The starting design was a 117-residue nanobody (VHH) directed at a Coat F domain-containing protein from Bacillota. How it sat on this target was uncertain, because the calculation could not place it reliably. Every structure described here, and every gain, loss or lack of change, was estimated by computation rather than measured.

Target sequence: MRQLAAIEILALTKSLEGEMHALSMAKTSLMNMKDEDLISVTQSGIKATEIRIARLQEFIAENNIVPNIQRNTIQ

Starting nanobody: QLQLVESGGGLVQAGGSLRLSCTASGSTNIMGWFRQGPGKEREFVASIDVEGGLTYYVDSVKGRFTISRDNAKNTLYLQMNSLKSEDTAVYYCAAFREFGDLGKRHWGKGTRVTVSS

In silico complex, binder last:
């Protein structure tokens, strides 16, 4: 169980926002790309970004689930 | 091999509407429409991701065309309203596979749309 400082929560939220913007830009750009190697690298990058977003969302949800146990943990 | 089959093209009067469909033989992560007018290069029209929340349109069709998809049917749609003669083209479905075939964009054979004045 984990209690995050306000600055840590802000940093996570900004990281998630940045990854979501990058994902949007990559998906939009992909359809206009013509170079097969660039398309391949971009598709791989999209998949990696989706994984990071999922991980960030899981971490944020874990901390939000903690409110009933917010009473508990001093780190 | 991913196959894309378009339908719904035809002749329509300016100001009219037409709905294009594209059925994919497998899972895709992003799909879109391109068009090629007489004597022109193929150009991007619209795209949508697998979740359906991220759409993008070329400026010339914004407000008139709506892209959507039905993942249960592996089908992409393009609702075209307020059609203009400039929209006359062969419309192509394009997609990237959900998994595999990195770097490869898959194309349909196209469906012809003719907008008469």
């Amino acid at each position: 169980m984990r209690q995050l400082a306000a600055i840590e929560i802000l940093a996570l939220t900004k990281s998630l926002e940045g990854e979501m913007h990058a994902l949007s830009m990559a998906k939009t750009s992909l359809m206009n790309m013509k170079d097969e190697d660039l398309i391949s690298v971009t598709q791989s990058g999209i998949k990696a970004t989706e994984i990071r977003i999922a991980r960030l969302q899981e971490f944020i949800a874990e901390n939000n689930i903690v409110p009933n146990i917010q009473r508990n943990t001093i780190q | 091999q991913l196959q894309l089959v378009e339908s719904g093209g035809g002749l329509v009067q300016a100001g009219g509407s037409l709905r294009l469909s594209c059925t994919a033989s497998g899972s895709t992560n992003i799909m879109g429409w391109f068009r090629q007018g007489p004597g022109k290069e193929r150009e991007f029209v619209a795209s949508i991701d697998v979740e359906g929340g991220l759409t993008y349109y070329v400026d010339s069709v914004k407000g008139r065309f709506t892209i959507s998809r039905d993942n249960a049917k592996n089908t992409l749609y393009l609702q075209m309203n307020s059609l203009k003669s400039e929209d006359t083209a062969v419309y192509y479905c394009a997609a990237f596979r959900e998994f595999g075939d990195l770097g490869k964009r898959h194309w349909g054979k196209g469906t012809r749309v003719t907008v008469s004045s």

Residues are numbered sequentially along each chain, without an antibody numbering scheme. Each step applied one or two swaps to the incumbent, the best design up to that point, and was judged against it.

## Step 1: D49N/F96G

Predicted affinity decreased with D49N/F96G. The pair neutralized an acid in the binder's second complementarity-determining region (CDR2) and stripped an aromatic side chain from CDR3. Neither version could be placed reliably, so contacts offered no explanation, and the starting design remained the incumbent.

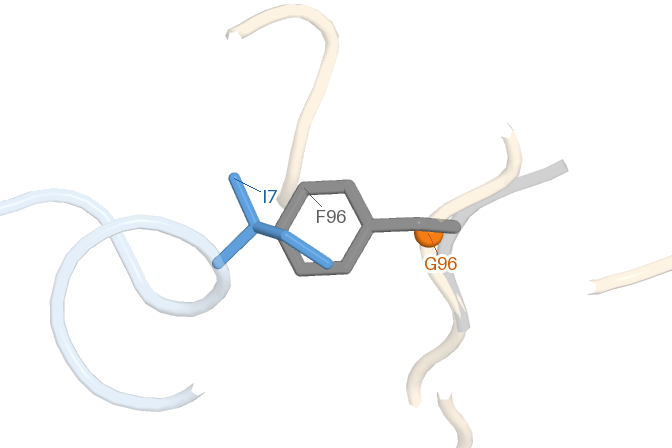
F96G near target I7, with the old binder laid onto the new pose, the old side chain in gray, the new residue in orange and the target in blue. Only one of the repeated predictions is pictured each time, with dashes for its possible hydrogen bonds; the discussion ignores those that don't recur across predictions.

## Step 2: D49E/K104Y

The calculation disfavored D49E/K104Y. One swap lengthened the CDR2 acid by a methylene group, and the other exchanged a positive charge in CDR3 for an aromatic ring. The binding mode was still unresolved, leaving the cause unknown, and both were dropped.

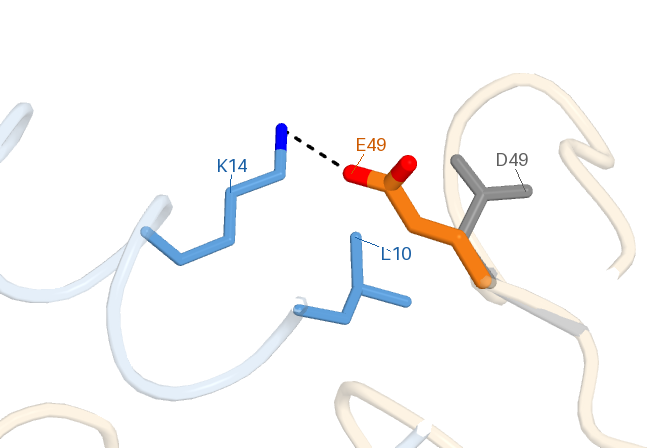
D49E near target L10 and K14, with the old binder laid onto the new pose.

## Step 3: F96I

On its own, F96I was expected to hurt. Isoleucine kept this CDR3 position hydrophobic while replacing a flat ring with a smaller, branched side chain. There were no dependable contacts to interpret before or after, and the starting design stood.

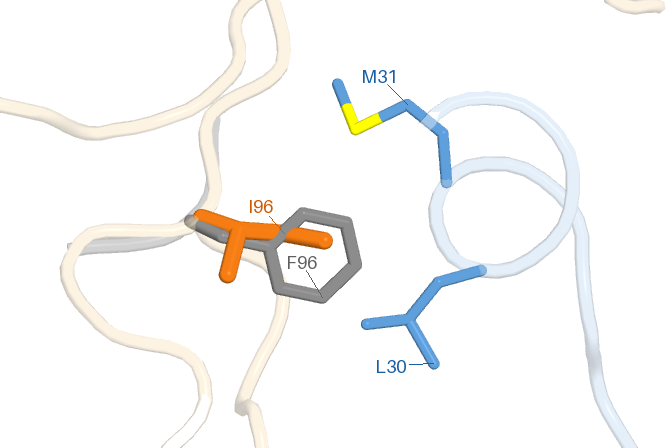
F96I near target L30 and M31, with the old binder laid onto the new pose.

## Step 4: I30R/E98L

I30R/E98L decreased predicted affinity and was set aside. Adding an arginine to CDR1 and removing a glutamate from CDR3 made the binder more positive. Its position on the target stayed uncertain, so the loss could not be traced to either swap.

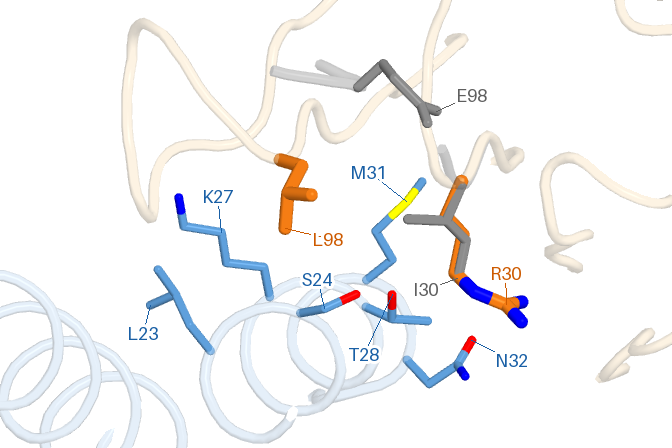
I30R/E98L with target L23, S24, K27, T28, M31 and N32, the old binder being laid onto the new pose.

## Step 5: F96I/L102G

With F96I/L102G, predicted affinity increased, and the variant became the incumbent. The binder now took up a defined position against the target's helices. Its I96 lay against target K27, L30 and M31, while the backbone of its G102 formed a hydrogen bond with target E50.

Since F96I alone had been disfavored, L102G made the difference in this background. Glycine lacks a side chain and permits backbone angles that other residues resist, which may have let this version of CDR3 settle against the target. Whether it needed I96 to do so was not tested.

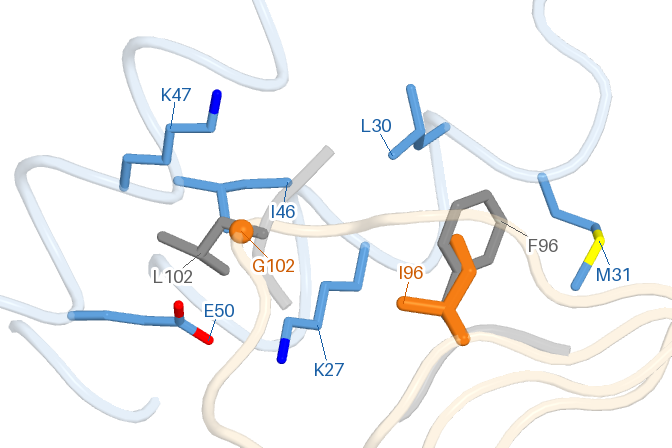
F96I/L102G with target K27, L30, M31, I46, K47 and E50, the old binder being laid onto the new pose.

## Step 6: N29L/G102L

N29L/G102L was strongly disfavored by the calculation. In the incumbent, N29 of CDR1 had rested against target K27, and G102 had made its backbone bond to target E50. With leucine at both positions, the binder could no longer be placed reliably. Losing the polar amide or restricting the loop could have been responsible, but the pair did not separate these effects. Neither swap was kept.

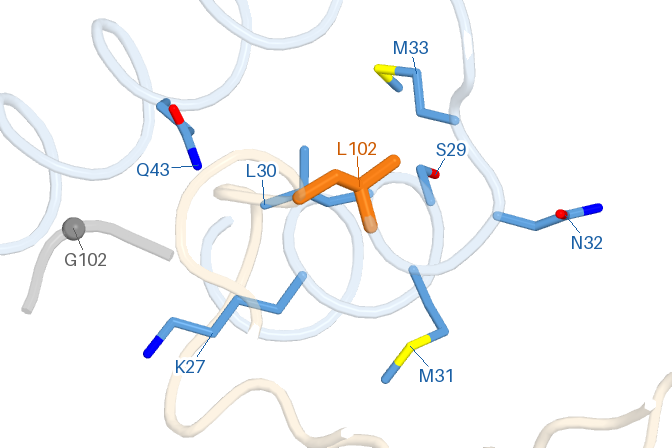
G102L with target K27, S29, L30, M31, N32, M33 and Q43, the variant being laid onto the earlier design's pose.

## Step 7: I30V

The single swap I30V was expected to help and was carried forward. Binder I30 had contacted target T28 and M31, and valine kept both partners while adding target K27. Valine is branched and hydrophobic like isoleucine but one carbon smaller, so it plausibly let CDR1 fit more closely against the helix.

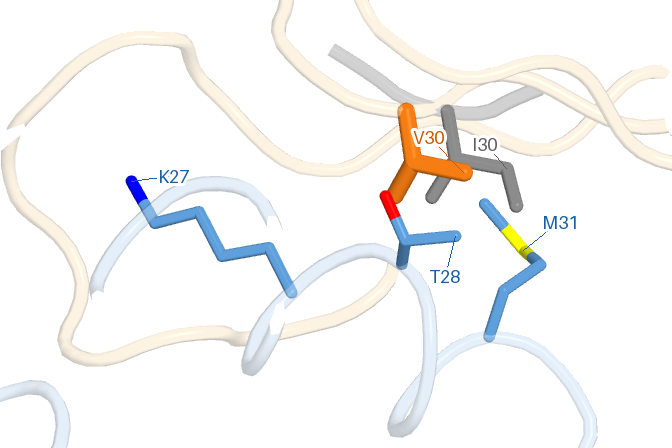
I30V with target K27, T28 and M31.

## Step 8: F99N/R105I

Predicted affinity decreased sharply with F99N/R105I, and the incumbent was retained. The ring of binder F99 had lain against target E50, I53 and T73. Binder R105 had both leaned on target M31 and hydrogen-bonded to its backbone. Asparagine offers little nonpolar surface and the isoleucine side chain cannot donate a hydrogen bond, so either swap might explain why the variant had no well-defined binding mode.

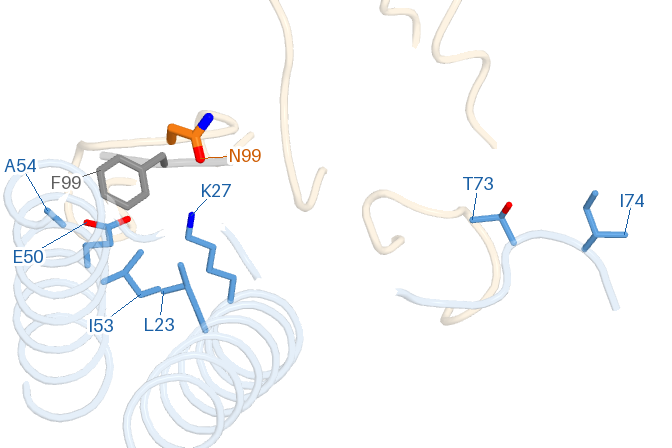
F99N with target L23, K27, E50, I53, A54, T73 and I74.

## Step 9: I96Y/F99W

I96Y/F99W was disfavored and was not adopted. Binder Y96 kept the contacts that I96 had made with target K27 and L30, and added target M31. Binder W99 retained target I53 and reached A54, but gave up E50 and T73. Elsewhere, binder F44 gained a contact with target M31 as binder A94 lost one.

Binder D101 also formed a salt bridge with target K27, but came close to the like charge of target E50. The two bulkier rings may have shifted CDR3 into an arrangement where repulsion and lost packing outweighed the new contacts.

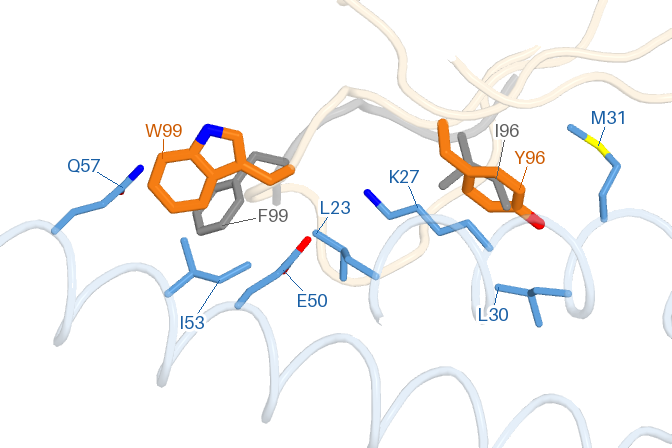
I96Y/F99W with target L23, K27, L30, M31, E50, I53 and Q57.

## Step 10: F99S

F99S decreased predicted affinity, so phenylalanine stayed. Where the ring had covered target E50, I53 and T73, serine only grazed target K27 and E50. This swap isolated position 99 and suggested that a small polar group could not replace the ring's broad nonpolar surface.

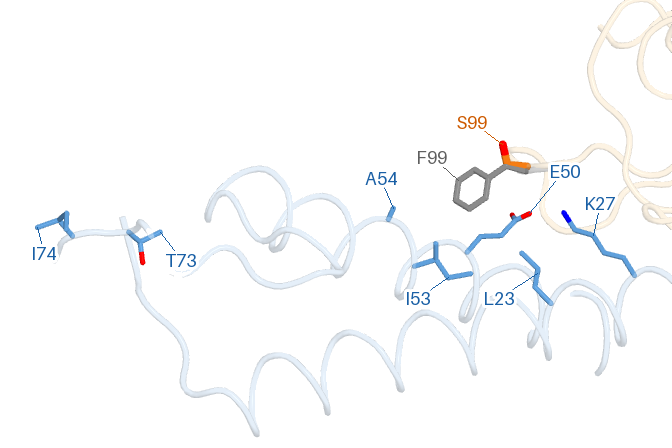
F99S with target L23, K27, E50, I53, A54, T73 and I74.

## Step 11: M31Y/G103I

M31Y/G103I was expected to hurt considerably. The binder's own M31 had made only glancing contact with the target's M31, while the backbone of binder G103 had hydrogen-bonded to target Q43. The variant could not be positioned with confidence and was discarded. Tyrosine may have disturbed packing beneath CDR1, or a branched isoleucine may have strained CDR3, though neither was tested alone.

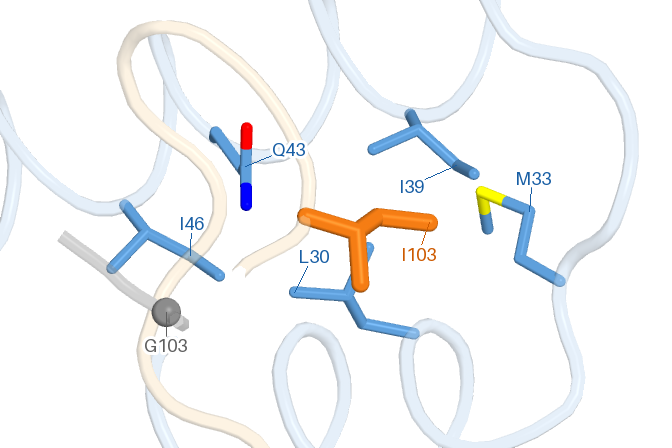
G103I with target L30, M33, I39, Q43 and I46, the variant being laid onto the earlier design's pose.

## Step 12: F99L/G103N

The calculation disfavored F99L/G103N, leaving the incumbent in place. Binder L99 merely brushed target L23, K27 and E50, without the ring's packing against E50, I53 and T73. Binder N103 still touched target Q43 but lacked the backbone hydrogen bond that glycine had made. The backbone bond from binder G100 to target E50 also disappeared. The cost probably reflected a looser fit along the loop, although it could not be divided between the swaps.

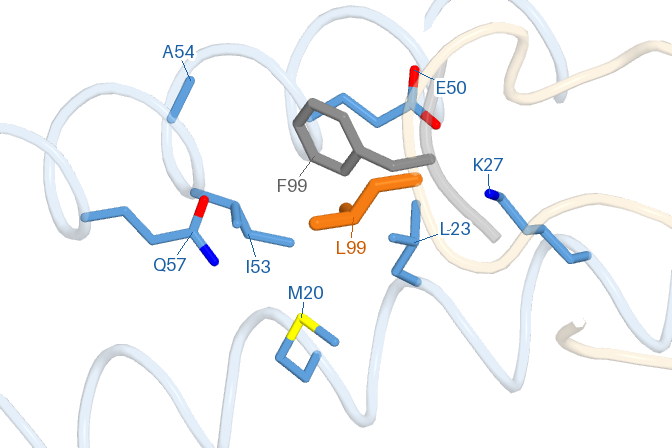
F99L with target M20, L23, K27, E50, I53, A54 and Q57.

## Step 13: R105S

A large decrease in predicted affinity followed R105S, which was rejected. Arginine had packed against target M31 and hydrogen-bonded to its backbone, whereas the serine variant had no reliable placement. Serine is probably too short to do either job. The result agreed with step 8, in which the arginine had also been removed, and pointed to a need for both reach and a hydrogen-bond donor.

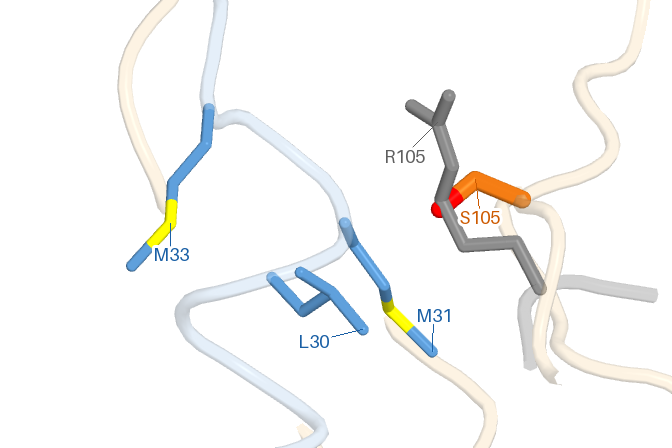
R105S with target L30, M31 and M33.

## Step 14: E98M/G102L

E98M/G102L was favored by the calculation and became the incumbent. Binder M98 preserved the backbone hydrogen bond that E98 had made to target K27. Binder G102 had by this stage only skimmed target Q43, I46, K47 and E50, whereas L102 packed against K47 and bonded to Q43 through its backbone. In CDR2, L54 gained contacts with target S24, M25 and T28. In exchange, binder A94 lost contact with target M31, binder I96 lost target L30, and binder G103 lost its bond to target Q43.

Leucine at 102 had appeared in less favored designs, so its value evidently depended on the surrounding sequence. Removing the charge at 98 may have allowed the loop to reseat, with leucine lying along the aliphatic stem of target K47. Neither swap could be credited alone.

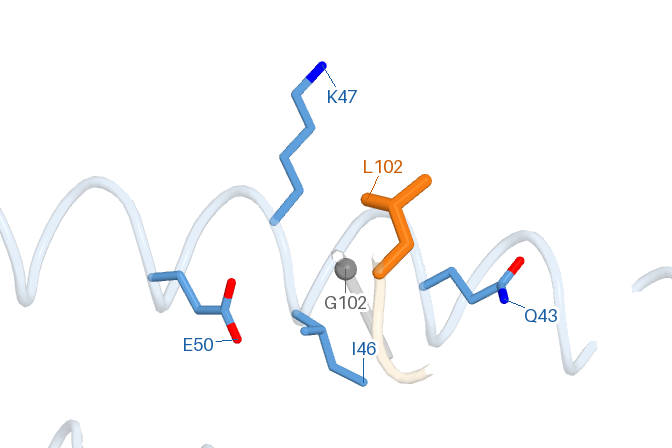
G102L with target Q43, I46, K47 and E50.

## Step 15: Y56L/I96E

Predicted affinity decreased steeply with Y56L/I96E, and the pair was dropped. Binder Y56, at the edge of CDR2, had rested on target T28, and binder I96 on target K27 and M31. After the swaps, the binding mode was undefined. Placing a carboxylate against methionine was probably costly despite the nearby lysine, but loss of the tyrosine ring could also have contributed.

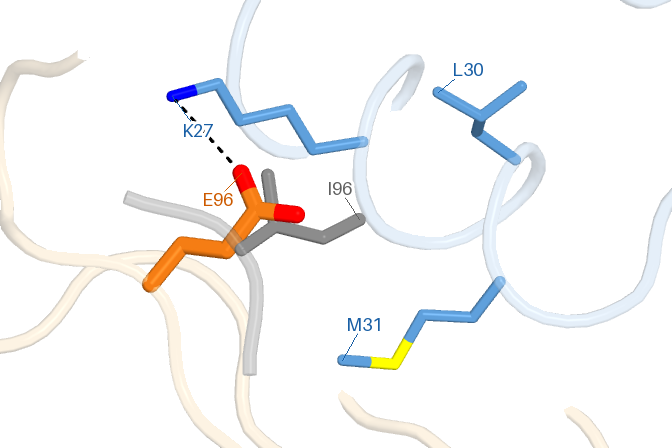
I96E with target K27, L30 and M31.

## Step 16: A95Y/F99N

A95Y/F99N was expected to hurt greatly, and the incumbent was unchanged. Binder A95, at the base of CDR3, had scarcely reached target M31, while binder F99 had nestled among target M20, L23, E50 and I53. The variant could not be placed dependably. Tyrosine may have crowded the base of the loop, and asparagine probably suited the largely hydrophobic patch poorly, but their separate effects were unknown.

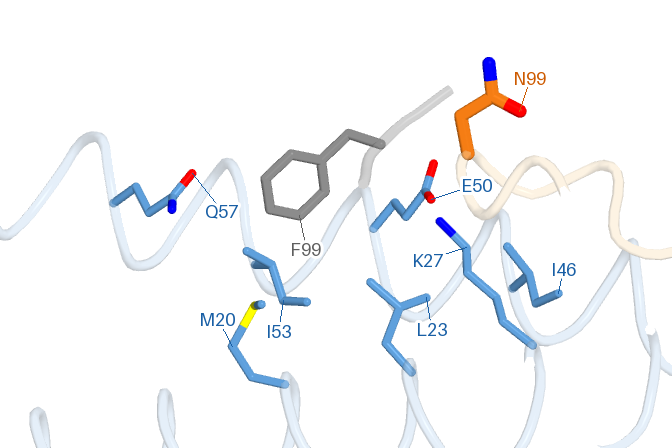
F99N with target M20, L23, K27, I46, E50, I53 and Q57, the variant being laid onto the earlier design's pose.

## The resulting design and the target's preferences

The best design in the series was the incumbent from step 14. It differed from the start by I30V/F96I/E98M, position 102 having returned to leucine. Its predicted affinity was far higher than that of the starting design, and its interface was modelled with confidence.

Final nanobody: QLQLVESGGGLVQAGGSLRLSCTASGSTNVMGWFRQGPGKEREFVASIDVEGGLTYYVDSVKGRFTISRDNAKNTLYLQMNSLKSEDTAVYYCAAIRMFGDLGKRHWGKGTRVTVSS

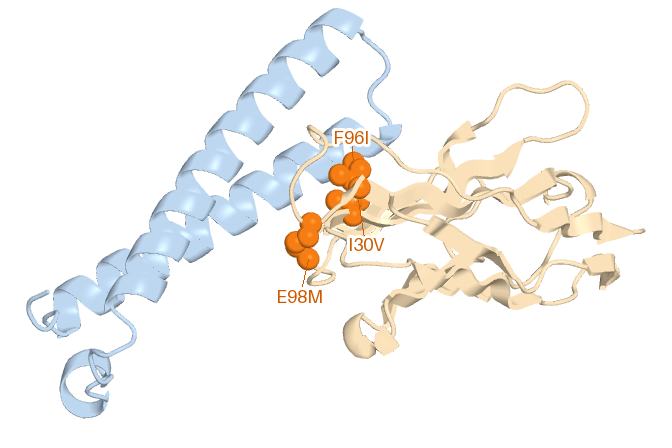
The whole final complex, with the target in pale blue, the binder in pale orange and the side chains that differ from the start as orange spheres.

The predictions favored a binder that surrounded target K27 and M31 with mostly nonpolar packing. Compact, branched side chains served at binder V30 and I96, supported by framework F34 on target M31 and framework F44 on target N32. Binder L54 and Y56 covered the surface around target T28, and binder N29 supplied a hydrogen bond to target S24. Single swaps gave direct support for a long hydrogen-bond donor, arginine, at binder position 105, and for phenylalanine at 99, which fitted among target M20, L23, E50 and I53.

The favored CDR3 also presented its backbone to the target's polar side chains, with R97 and M98 bonding to target K27, G100 to target E50, and L102 to target Q43. Either glycine or leucine could be favored at 102, depending on the rest of the sequence. The predictions argued most directly against small polar residues at binder positions 99 and 105. On the weaker evidence of paired swaps, they also argued against an acid at 96, larger rings at 96 and 99, and added bulk at 31, 95 or 103.